Designing a minibinder against a Brassica reverse transcriptase zinc-binding domain-containing protein

Target sequence, possibly one domain of the full protein: MWGLQVQQSCCLCDQALEDRDHLFLRCEVSEHLWTLILRRLGYGRFFFHTWLAFVTWMGDRDSVTPLTLRRLASQATIYTIWTERNSRLHNNVSSSPAALFKKLDRQLKDIILARSNRKAFKGLMQRWLATE

Starting minibinder, 69 residues: MSKEKFKKLVKEAFKKGGFNSKELEEIMYELFIAQFDFDDNEEEEEELKEVLEGFAEQHEKELEKKKKQ

Computed backbone of the complex, before any changes:
């Protein structure tokens, strides 16, 4: 388990103590965001609730989503949840899961567009937009 | 590339991106290291490198926006 030694409630949901698995994978705010992301990636439901399951899925190849897109979206999701947690703790400013998704969507599109001529990024914008 | 070379690449990218939270840096570092495969698949290694570099560049841009606010 990640070495978070904080004895504070999760500032996203106020329903549990904060630790890595809760903050990123089990918190209802994070699950809502993941549900939106996974639908965009072509999955029908949210299905990982431990860090090991998440990392295993993120690195696996399957017929649902290109590995590069899965990695980009997953990393952006972790970053977005962390920055939202810090915004609530330090600035007392919060965003809905839909607003978080919109911000993440913009960031992901910016990364893909900047690299659209790279072999690894070929077709990723079309794939990301296909379920919009 | 070797695992040790990839670890250095990740640390260099995070340093360039200007991460301002040690906890976030450790989380993202662990995430990238966990994705590195030792089976000498150069195509997958290059894909992961491109993902890392794209993320670091976007983070740097976000920090520049915050400095101007």

The site was mostly helical. Binder helix 2 lay across a largely nonpolar patch that included target F24, W51, F54, M58, I78 and W82. Binder helix 3 ran past target L72, Y79 and I111, with its glutamates meeting target R61, R115, R118 and K119. All structures and binding effects here were computed, not measured, and may be mistaken.

Round 1. F32->Q was predicted to be strongly deleterious. In helix 2, binder F32 had rested against target Q75, and the variant could not be placed reliably. Glutamine probably lacked the broad nonpolar face that the ring offered.

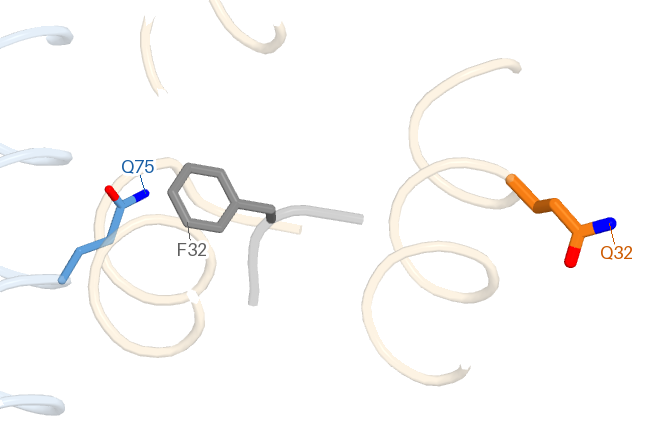
Binder F32->Q near target Q75, overlaid on the earlier pose, with the old side chain gray, the new one orange and target residues blue. These views use one predicted model apiece and draw its polar contacts as dashes; the discussion ignores those that don't recur across predictions.

Round 2. S21->V + H59->L ranked far worse. Binder loop residue S21 had only grazed target W82, while H59 in helix 3 had leaned on target Y79 and hydrogen-bonded to it. The new pose was uncertain. Leucine could not supply that bond, but either change may have been responsible.

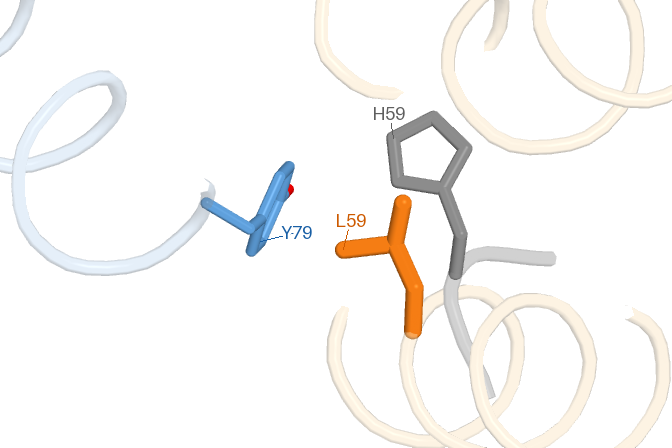
Binder H59->L beside target Y79.

Round 3. L31->K was expected to hurt badly. Binder L31 had nestled against target F54, M58 and Q75, and no dependable binding mode emerged with lysine. Burying a charge in such greasy surroundings was the likely cost.

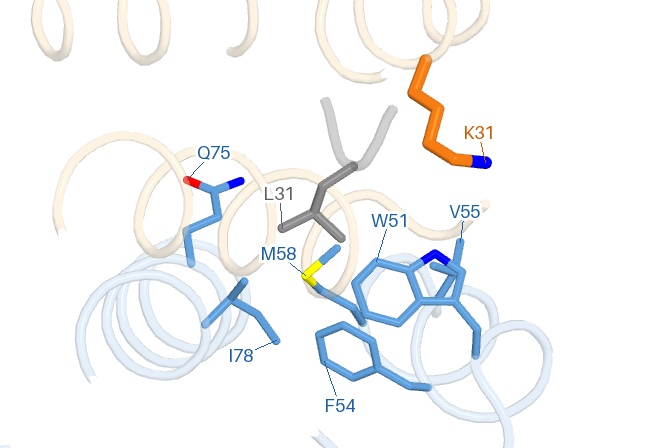
Binder L31->K overlaid on the earlier pose, among target W51, F54, M58, Q75 and I78.

Round 4. F32->Q + A34->E ranked worse. The pair removed the binder's ring from target Q75 and put an acid where A34 had skimmed target V55. The drop was smaller than with F32->Q alone, but the pose remained unresolved, so contacts could not explain the difference.

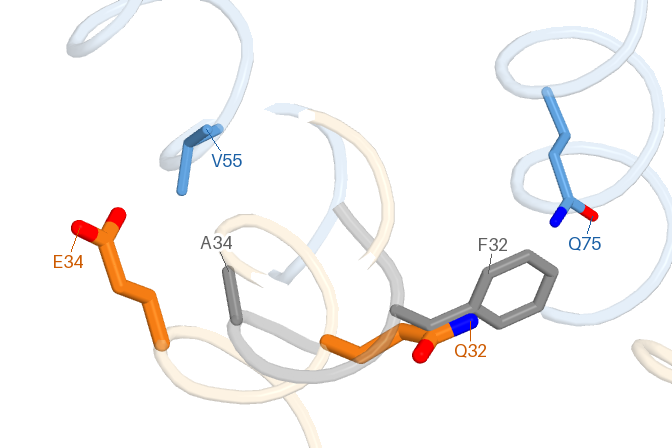
Binder F32->Q + A34->E with target V55 and Q75.

Round 5. E30->T was predicted to be highly deleterious. Binder E30 had formed a salt bridge from helix 2 to target R20, and the variant's placement was doubtful. Short, uncharged threonine presumably could not replace that pairing.

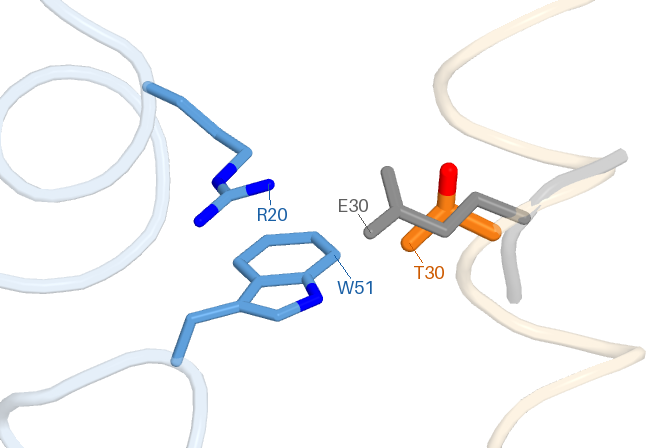
Binder E30->T near target R20 and W51.

Round 6. G54->Y ranked much worse and left no trustworthy pose. Binder G54, in helix 3, had lightly brushed target I111 and R115. The helix may have passed too close to the target there to accommodate a large ring.

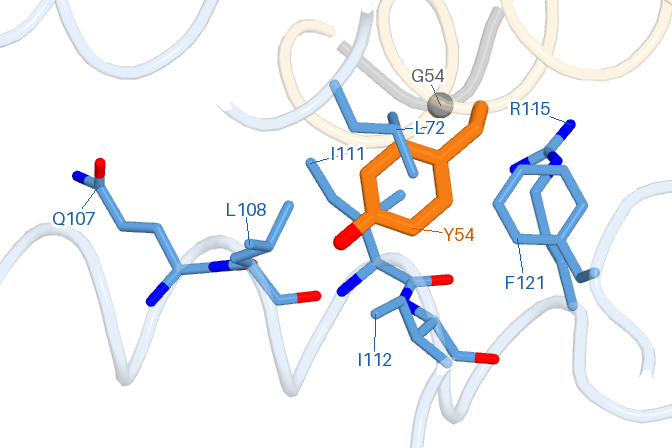
Binder G54->Y overlaid on the earlier pose, near target L72, I111, R115 and F121.

Round 7. F32->G was expected to hurt severely. It removed the side chain that had covered target Q75, and the complex became uncertain. As with glutamine, lost nonpolar surface was a plausible cause, and glycine may also have loosened the helix.

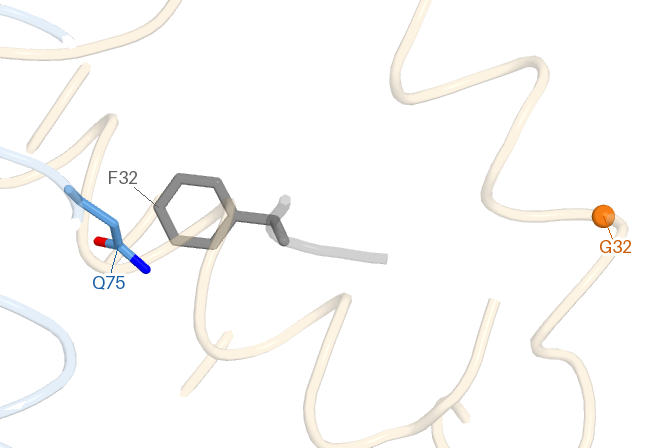
Binder F32->G overlaid on the earlier pose, beside target Q75.

Round 8. Q35->I + E50->Q was predicted to be neutral. Binder I35 gave up the glutamine's hydrogen bonds to the backbone of target V55 and G59, but fitted against target M58, G59 and R71. Binder Q50 traded salt bridges with target R115 and R118 for hydrogen bonds and stayed against target F121. Elsewhere, binder F55 reached target A76 and binder Q58 reached target Q107. Gains and losses may have cancelled, and the starting design remained the current lead.

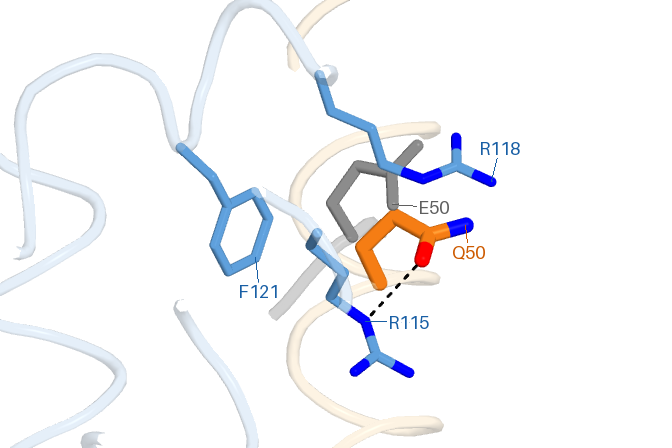
Binder E50->Q with target R115, R118 and F121.

Round 9. E30->L ranked far worse, with no reliable pose. Like threonine, leucine could not form a salt bridge with target R20. Two such different replacements faring poorly suggested that the binder's negative charge mattered there.

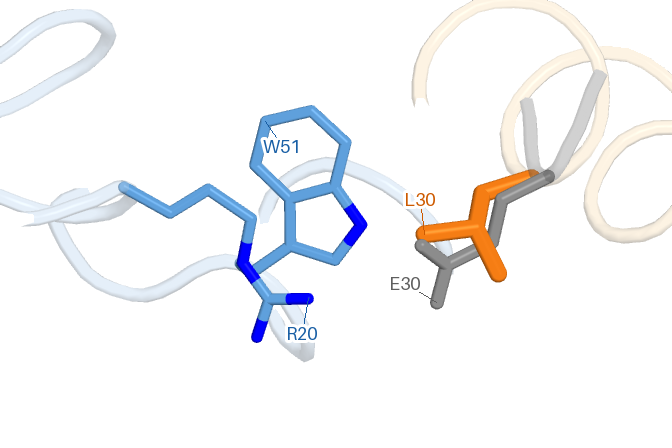
Binder E30->L near target R20 and W51.

Round 10. L24->W + M28->Q was predicted to be very deleterious. In helix 2, binder L24 had sat against target Y79 and W82, and binder M28 against target Q75 and I78. The variant had no well-defined position. Crowding by tryptophan or the polarity of glutamine could have been the cause, but they were not tested separately.

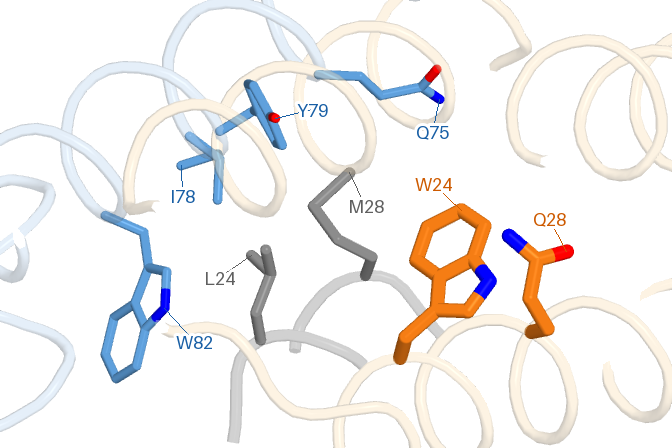
Binder L24->W + M28->Q overlaid on the earlier pose, with target Q75, I78, Y79 and W82.

Round 11. F55->T was expected to hurt considerably. Binder F55, in helix 3, had pressed against target Y79, and the variant could not be docked with confidence. Threonine was probably too small and polar to fill the space, and it is also a poor helix former.

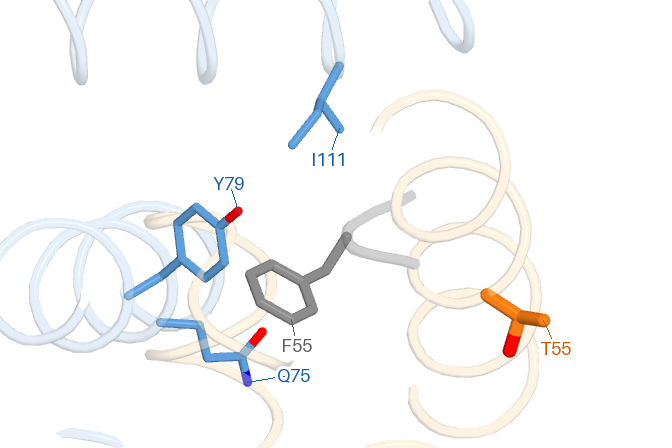
Binder F55->T overlaid on the earlier pose, near target Q75, Y79 and I111.

Round 12. E23->Y ranked worse. Binder E23 had lain along target W82 near the start of helix 2, and the pose with tyrosine was unclear. The old contact did not explain the loss, though added bulk or a missing charge near target arginines may have contributed.

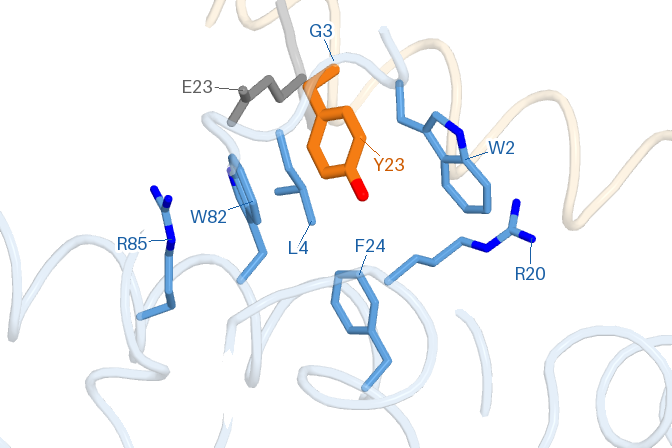
Binder E23->Y near target W2, R20, F24, W82 and R85.

Round 13. S21->D + L31->M was predicted to be strongly beneficial and became the current lead. Where serine had hardly met target W82, binder D21 settled against it and hydrogen-bonded to both it and target N86. Binder M31 kept leucine's contacts with target F54, M58 and Q75 and extended to target W51, S74 and I78. Aspartate is a good hydrogen-bond acceptor, and flexible methionine could plausibly follow the pocket without bringing in a charge as lysine had. Neither change was tested alone, so the credit went to the pair.

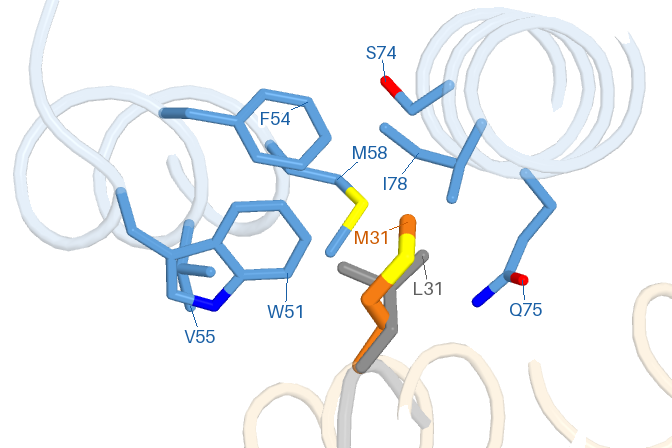
Binder L31->M among target W51, F54, M58, S74, Q75 and I78.

Round 14. F55->L ranked better and was carried forward. Binder L55 touched target Q75 and Y79, just as phenylalanine had in the current lead. Nearby, binder E47 gained contact with target T68 and a salt bridge to target R71, while binder E50 gained a backbone hydrogen bond to target R115. Leucine may have let helix 3 seat better while retaining the nonpolar bulk that threonine lacked.

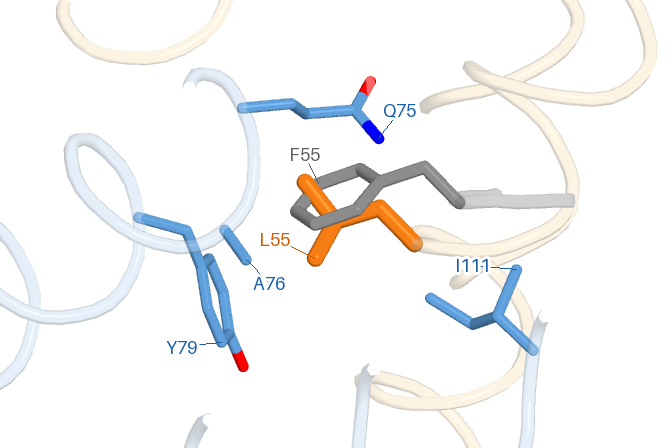
Binder F55->L with target Q75, A76, Y79 and I111.

Round 15. L48->T + E50->I was expected to hurt greatly. Binder L48 had no consistent target contact in the current lead, and threonine only brushed target R71. Binder I50 stayed against target R115, R118 and F121 but lost the glutamate's salt bridges and backbone hydrogen bond. Binder E47 also lost its contacts with target T68 and R71, although binder E62 gained a hydrogen bond to target Q107. Unlike the glutamine of round 8, isoleucine offered the arginines no polar side chain, and both new residues were beta-branched, which may have strained helix 3. Their separate effects were unknown.

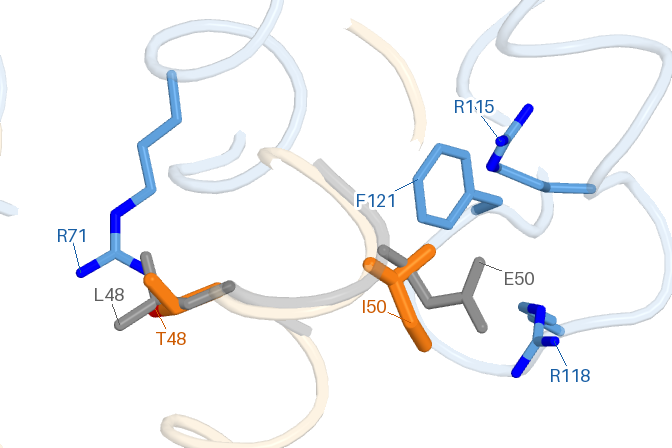
Binder L48->T + E50->I with target R71, R115, R118 and F121.

Round 16. Q58->L was predicted to be beneficial and joined the current lead. Binder L58 kept glutamine's contacts with target Q107 and I111 and added target Y79, probably because a nonpolar side chain better suited the gap between that ring and the isoleucine. Binder L55 gained contact with target L72, and binder Q35 with target R71. In exchange, binder M28 drew away from target Q75 and I78, and binder F32 from target M58.

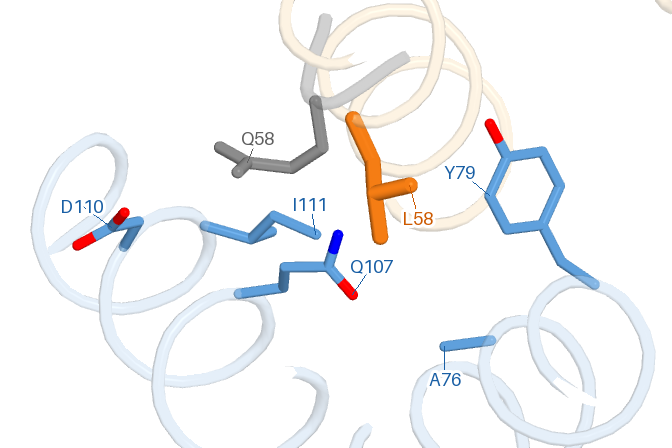
Binder Q58->L with target A76, Y79, Q107, D110 and I111.

Round 17. L48->H ranked far worse. Binder L48 had scarcely reached target R71, whereas histidine hydrogen-bonded to it, and binder Q35 gained hydrogen bonds to the backbone of target V55 and G59. These contacts did not account for the decline. Since the threonine variant also fared poorly, leucine may have been supporting the binder's own fold.

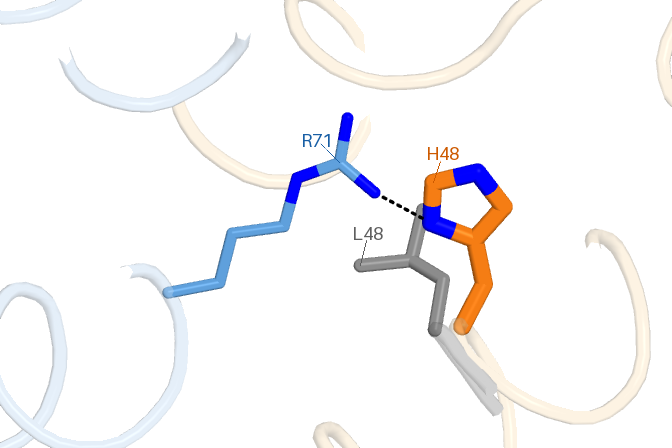
Binder L48->H beside target R71.

The best design came from round 16 and carried S21->D + L31->M + F55->L + Q58->L. It ranked far better than the start, and its interface was predicted with confidence.

Final sequence: MSKEKFKKLVKEAFKKGGFNDKELEEIMYEMFIAQFDFDDNEEEEEELKEVLEGLAELHEKELEKKKKQ

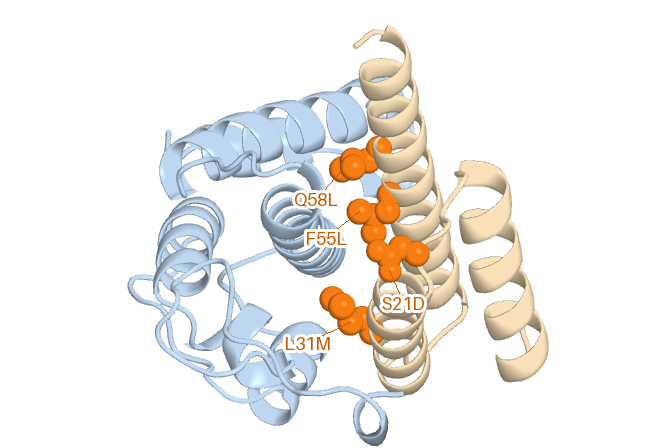
The final complex, with the target pale blue, the binder pale orange and side chains that differ from the start as orange spheres.

The predictions favored a nonpolar center with polar partners around it. On binder helix 2, that meant methionine at 31 in the pocket around target W51, F54, M58 and I78, and phenylalanine at 32 over target Q75. Binder L24 and M28 were best left nonpolar and moderate in size, though they were only tested together. On helix 3, leucines at 55 and 58 suited the surface around target L72, Y79 and I111.

At the rim, the predictions favored binder E30 opposite target R20 and, in combination with M31, binder D21 beside target W82 and N86. Paired changes gave weaker support for keeping binder H59 at target Y79 and a polar residue at binder position 50 near target R118. Within the binder, they argued against a charge at 31, glutamine or glycine at 32, an uncharged residue at 30, tyrosine at 23 or 54, and a small polar residue at 55. They also favored keeping binder L48, even where a replacement added hydrogen bonds.